The target was a THD domain-containing protein from Teleostei.

Target sequence: MLSSAASALLNVVLYSQVLFKSPSTVMGYIIQSWGSTNPETASTELLRCLQEMPDETPANSCYTAGIVQLHQGDELELVIPYRPQALVSMDADSTFFGVLQLN

Starting minibinder sequence: MSVYRIDKLRLSIEKEGDKLIISLRVEFDGEVLVEEEREVDLEDDDDVVRTVTYTLYDEDGKPLLGVDVVIRSDN

Here is the predicted structure of the unmutated complex.
Amino acid sequence: MLSSAASALLNVVLYSQVLFKSPSTVMGYIIQSWGSTNPETASTELLRCLQEMPDETPANSCYTAGIVQLHQGDELELVIPYRPQALVSMDADSTFFGVLQLN
Amino acid sequence: MSVYRIDKLRLSIEKEGDKLIISLRVEFDGEVLVEEEREVDLEDDDDVVRTVTYTLYDEDGKPLLGVDVVIRSDN
Repeated sequence: MLSSAASALLNVVLYSQVLFKSPSTVMGYIIQSWGSTNPETASTELLRCLQEMPDETPANSCYTAGIVQLHQGDELELVIPYRPQALVSMDADSTFFGVLQLN
Repeated sequence: MSVYRIDKLRLSIEKEGDKLIISLRVEFDGEVLVEEEREVDLEDDDDVVRTVTYTLYDEDGKPLLGVDVVIRSDN
């Protein structure tokens, strides 16, 4: 019944958390997708997360989750744009990226 | 605890037949800090869900980053 043919739509739960350790007043990231079958396709923003950083202890986590539609072969990317000073705590309990296929 | 300057985390998941290919790349300013690729067999499992975690380790062998991939192998 089901086929592994290309072009099938995928319903996917995305979730991610980044623990920022930065002095800026606002930190954040976006999650975007790229179509792998069309190299000239622009990226598509799927989710974004923004957090204000506390003054005294500049640490805050930015968690977001959502259900998105992807095509088989799409690539996912978490980008921290415009914030070259961003410091991220790379700890598996603090910074993670999850993908759950629903169908 | 390790604190890094990063601006991009790229995750690529591709299904080729009975295999799942998972690639992870962490970058800053065009430099690759971590790059890892893992292949997972999806063959002949009664479970409908597979979980794969990428783990970045520091030089002391401690886990730094979790990437969870949960897929349905077949319905």

All structures and binding effects described here were computed rather than measured, and may be mistaken.

The first variant, G66W, left predicted binding about the same. In binder strand 5, G66 had formed a backbone hydrogen bond with target F97. Tryptophan kept it, lay against target A92 and F96, and hydrogen-bonded to the A92 backbone. The site apparently had room for a large ring but gained little from it, and the starting design remained the running best.

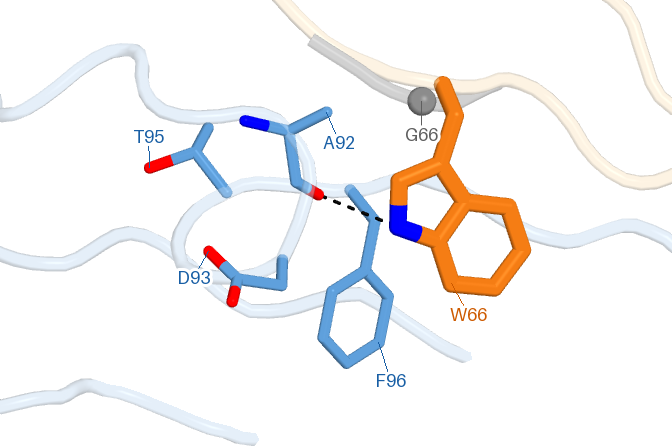
G66W is shown near target A92, T95 and F96, with the old side chain gray, the new one orange and target residues blue. The close-ups each come from a single predicted structure, whose polar contacts are dashed; the discussion ignores those that don't recur across predictions.

With L11K, the modelled interface deteriorated. L11, in binder strand 1, had paired with the backbone of target L76 and rested against F97. The lysine variant could not be placed reliably on the target, plausibly because a charge was poorly suited to these hydrophobic neighbours. Leucine was retained.

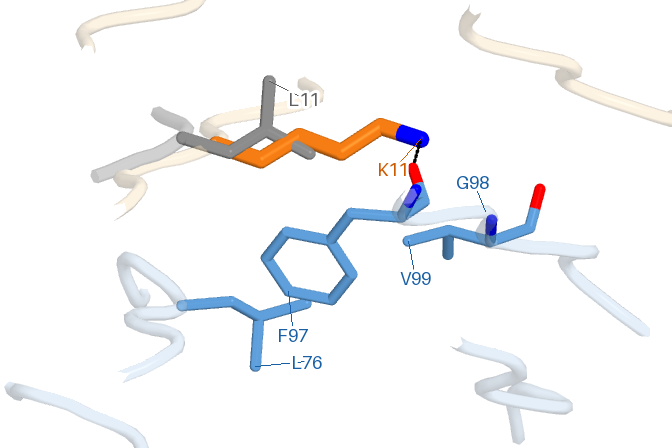
L11K is shown beside target L76, F97 and V99.

L9I made predicted binding much stronger. Both residues paired with the backbone of target L78 from strand 1, but isoleucine gave up leucine's contact with target F97. Elsewhere, binder T55 reached target A92, and binder G66 and R72 gained backbone hydrogen bonds to target T95 and Q101, respectively, while binder F28 left target P84. The β-branched side chain, which favors strands, may have helped seat the binder as a whole. This variant became the running best.

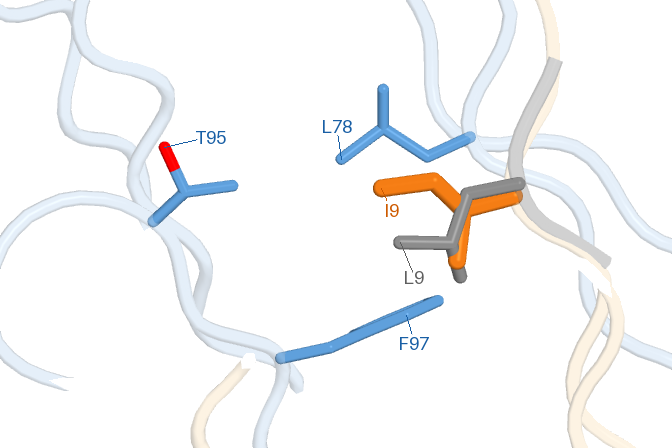
L9I is shown with target L78, T95 and F97.

The modelled interface improved with V3I/I71V. In the binder's N-terminal loop, V3 had touched target K21 and L87, whereas I3 touched only L87. Position 71, in strand 5, merely grazed target Q101 before and after, and binder F28 regained target P84. Neither replacement could be credited separately, and both were carried forward with L9I in the running best.

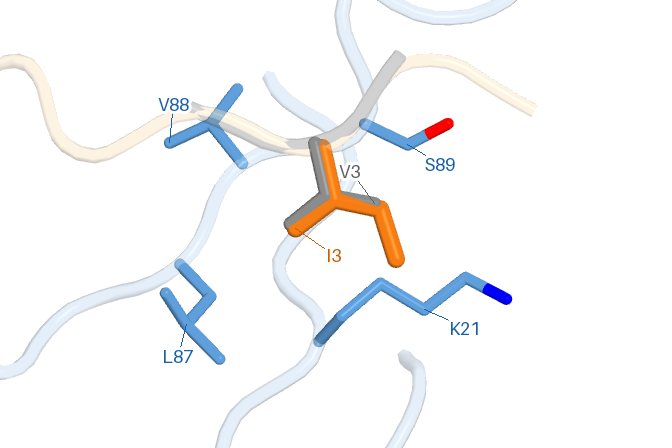
V3I is shown near target K21, L87, V88 and S89.

G66K/V70T gave weaker predicted binding and was dropped. K66 lay against target A92 and F96 and kept the backbone bond to F97, but lost glycine's bond to T95. T70 preserved valine's pairing with target V99 and Q101 and its contact with L100. Binder T55 and D68 no longer packed against target A92 and Y15, respectively. Lysine may have shifted strand 5, or polar threonine may have suited L100 less well.

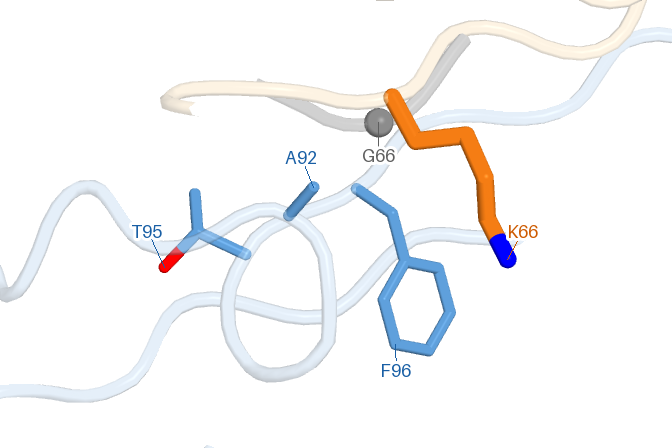
G66K is shown beside target A92, T95 and F96.

For M1E/I6V, predicted binding was weaker, and neither loop replacement was kept. M1 had only brushed the target, whereas E1 formed a salt bridge with target K21 and a hydrogen bond with S89, but sat near the like-charged D91. V6 retained target M90 while losing isoleucine's contacts with I80 and V88. Lost hydrophobic packing, charge repulsion or both may have outweighed the new polar bonds.

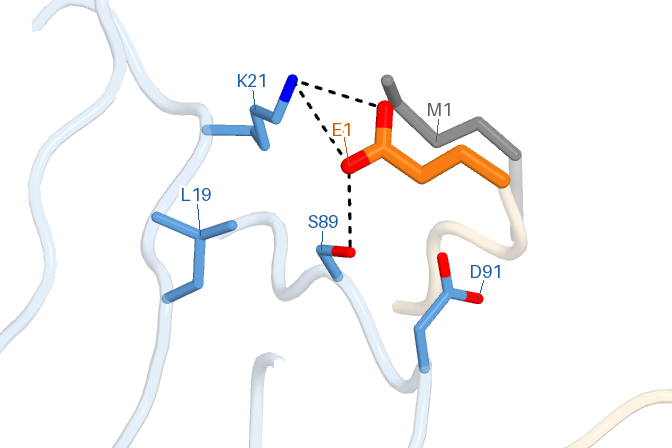
M1E is shown with target K21, S89 and D91.

R5P caused the modelled interface to deteriorate. Proline kept arginine's contact with target L87 and added Q85, and neighbouring binder I6 gained a backbone bond to target A86. These gains did not explain the result, although the loop may have suffered from stiffening or from losing its charge at this position. Arginine stayed.

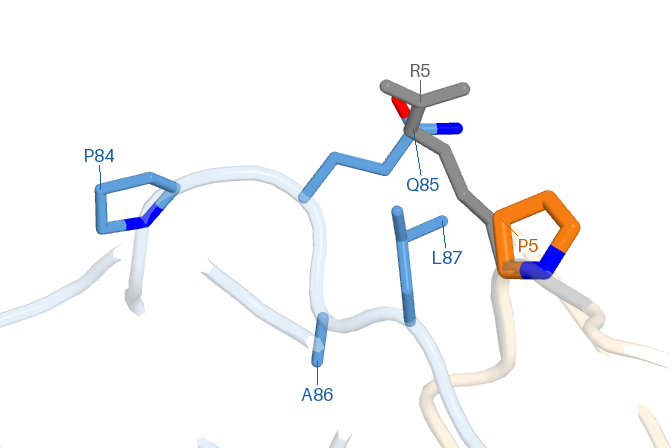
R5P is shown along target P84, Q85, A86 and L87.

Predicted binding was weaker with T55I, in binder strand 4. Threonine and isoleucine both touched target A92, so the contacts offered no explanation. The smaller size or the hydroxyl of threonine may have mattered, and the running best kept it.

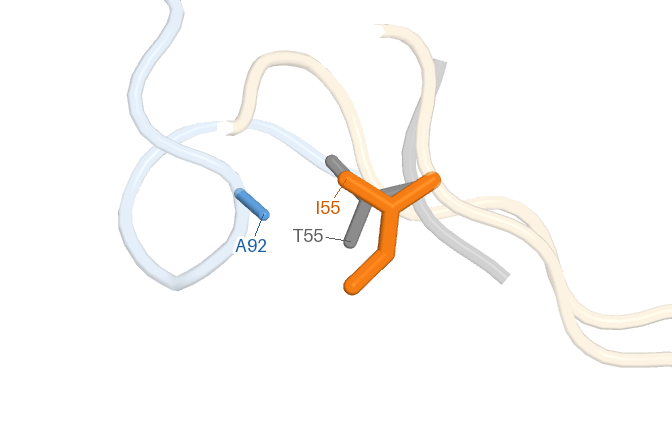
T55I is shown next to target A92.

I9R made predicted binding much weaker and was discarded. I9 had paired with target L78, but the arginine variant yielded no dependable bound arrangement. A long, charged side chain was probably hard to accommodate in this largely nonpolar part of the interface.

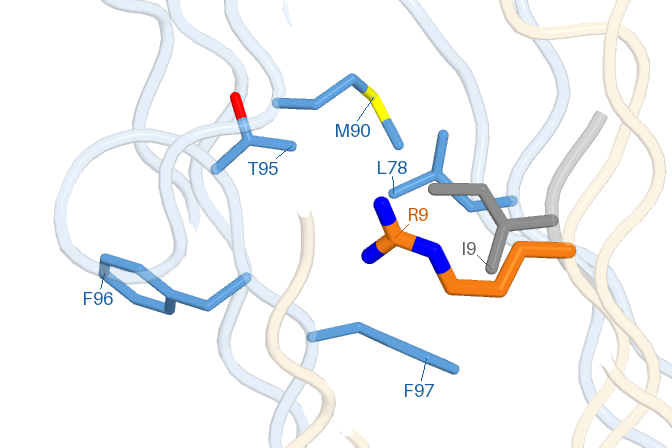
I9R is shown among target L78, M90, T95 and F97.

After Y4N, the modelled interface deteriorated. Asparagine maintained the binder loop's backbone bond with target V88 but lost the contact that tyrosine had made with M90. Backbone pairing thus seemed to be only part of what Y4 supplied, and tyrosine was retained.

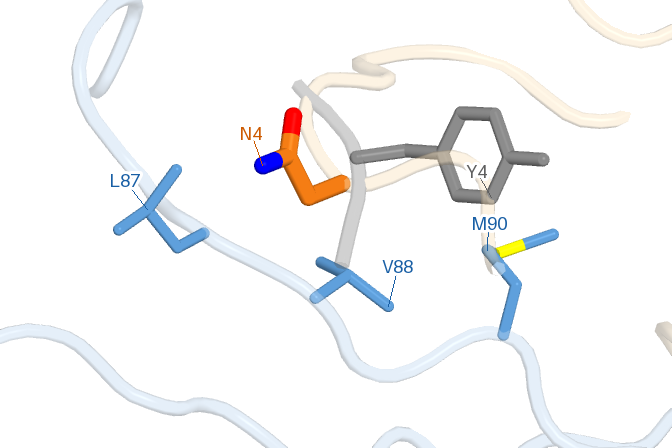
Y4N is shown with target L87, V88 and M90.

With K8E, the modelled interface deteriorated sharply. K8, in binder strand 1, had lain across target E77 and V79 and formed a salt bridge with E77. The glutamate variant could not be positioned with confidence and was dropped. Reversing the charge probably turned attraction to E77 into repulsion.

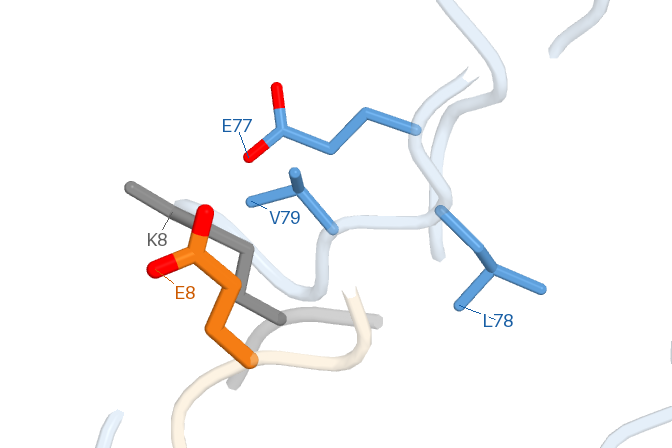
K8E is shown beside target E77, L78 and V79.

The R5P/G66K variant had weaker predicted binding than the running best. P5 still touched target L87, while K66 kept the backbone bond to target F97 and again lost that to T95. Binder K62 gained a salt bridge with target D91, and binder P63 a backbone bond with A92, but binder T55, L65 and D68 lost packing against target A92, F96 and Y15. Because R5P alone had been unfavorable, lysine's share remained uncertain. Neither was kept.

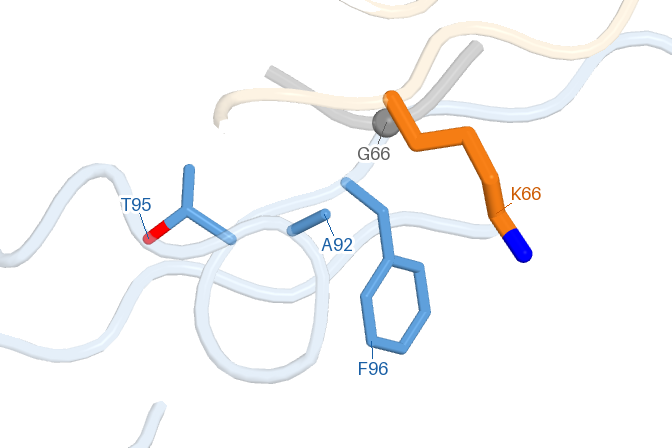
G66K is shown near target A92, T95 and F96.

Y4F led to weaker predicted binding. Phenylalanine preserved both the backbone bond to target V88 and the contact with M90, leaving no obvious cause in the contacts. Taken with Y4N, this suggested that neither a small polar group nor a bare ring could substitute for tyrosine, which stayed.

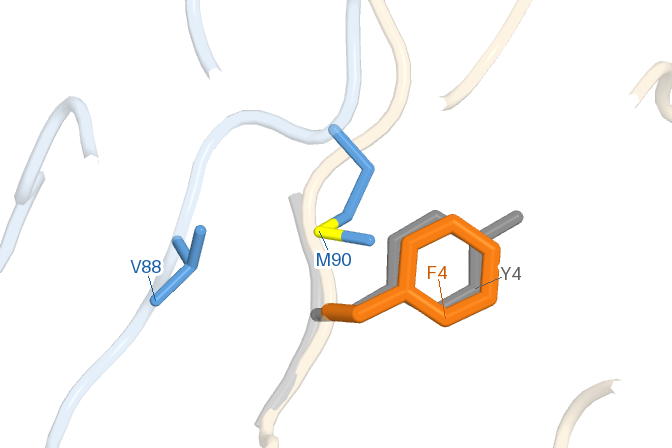
Y4F is shown with target V88 and M90.

The modelled interface deteriorated with R5Q/L11I, and the pair was discarded. Q5 kept the contact with target L87 and added a hydrogen bond to the P84 backbone. I11 still paired with target L76 and touched F97, but lacked the packing against L76 that leucine had in the running best. That loss or the removal of arginine's charge could have been responsible.

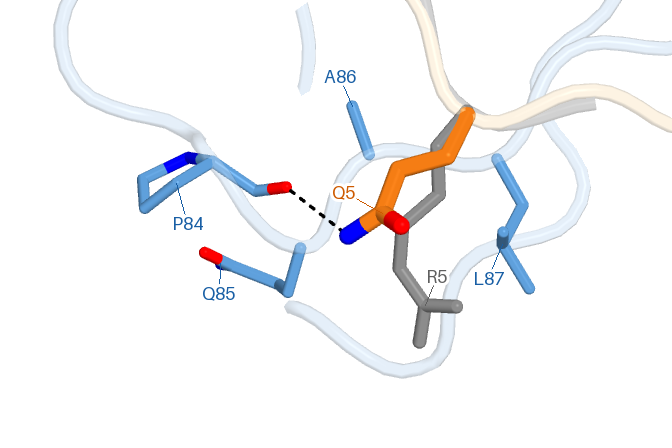
R5Q is shown along target P84, Q85, A86 and L87.

Predicted binding was much weaker for I9W. Tryptophan kept isoleucine's backbone bond with target L78 and pressed against V18, L78, I80, M90 and T95, while binder K8 lost target V79. Despite the added hydrophobic contact, the bulky ring may have pushed strand 1 out of its preferred seating. Isoleucine was retained.

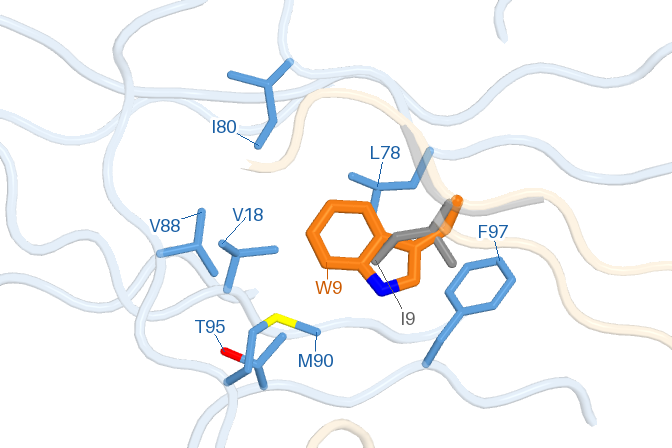
I9W is shown among target V18, L78, I80, M90 and T95.

V69M made the modelled interface deteriorate markedly and was not kept. Both residues only skimmed target V99 from strand 5. However, binder G66 lost its backbone bond to target T95, and binder T55 and L65 left target A92 and F96. Binder K62 instead formed a salt bridge with target D91, and L65 a backbone bond with target M90. The longer, unbranched methionine may have disturbed the binder's own packing and displaced the strand.

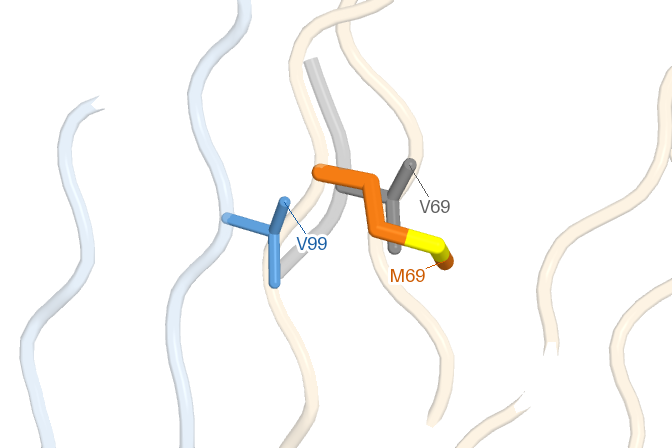
V69M is shown near target V99.

The best design overall carried V3I/L9I/I71V. Its interface was modelled with confidence, and its predicted binding was much stronger than that of the starting design.

Final sequence: MSIYRIDKIRLSIEKEGDKLIISLRVEFDGEVLVEEEREVDLEDDDDVVRTVTYTLYDEDGKPLLGVDVVVRSDN

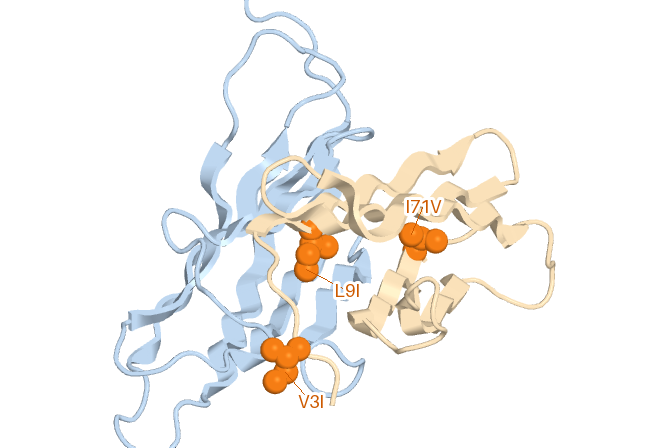
The whole final complex is shown with the target pale blue, the binder pale orange and the side chains changed by V3I/L9I/I71V as orange spheres.

The predictions favored a binder that paired its backbone with the target along three segments: binder residues 7, 9 and 11 with target I80, L78 and L76; binder residues 66, 68 and 70 with the target strand from T95 to Q101; and binder residues 2 and 4 with target M90 and V88. Among binder side chains, they favored compact, β-branched isoleucine at position 9, leucine at 11 against target L76 and F97, and a positive charge at 8, which joined R10 in facing target E77. Tyrosine was preferred at 4, arginine at 5, threonine at 55 and valine at 69. Support for binder I3, I6, V70 and V71, and for glycine over lysine at 66, came only from paired replacements.

The predictions disfavored charge at binder positions 9 and 11, a bulky ring at 9, an acidic residue at 8, proline at 5 and methionine at 69. Added contacts alone were a poor guide, as predicted binding appeared to depend more on side chains that let the paired strands sit well against the target.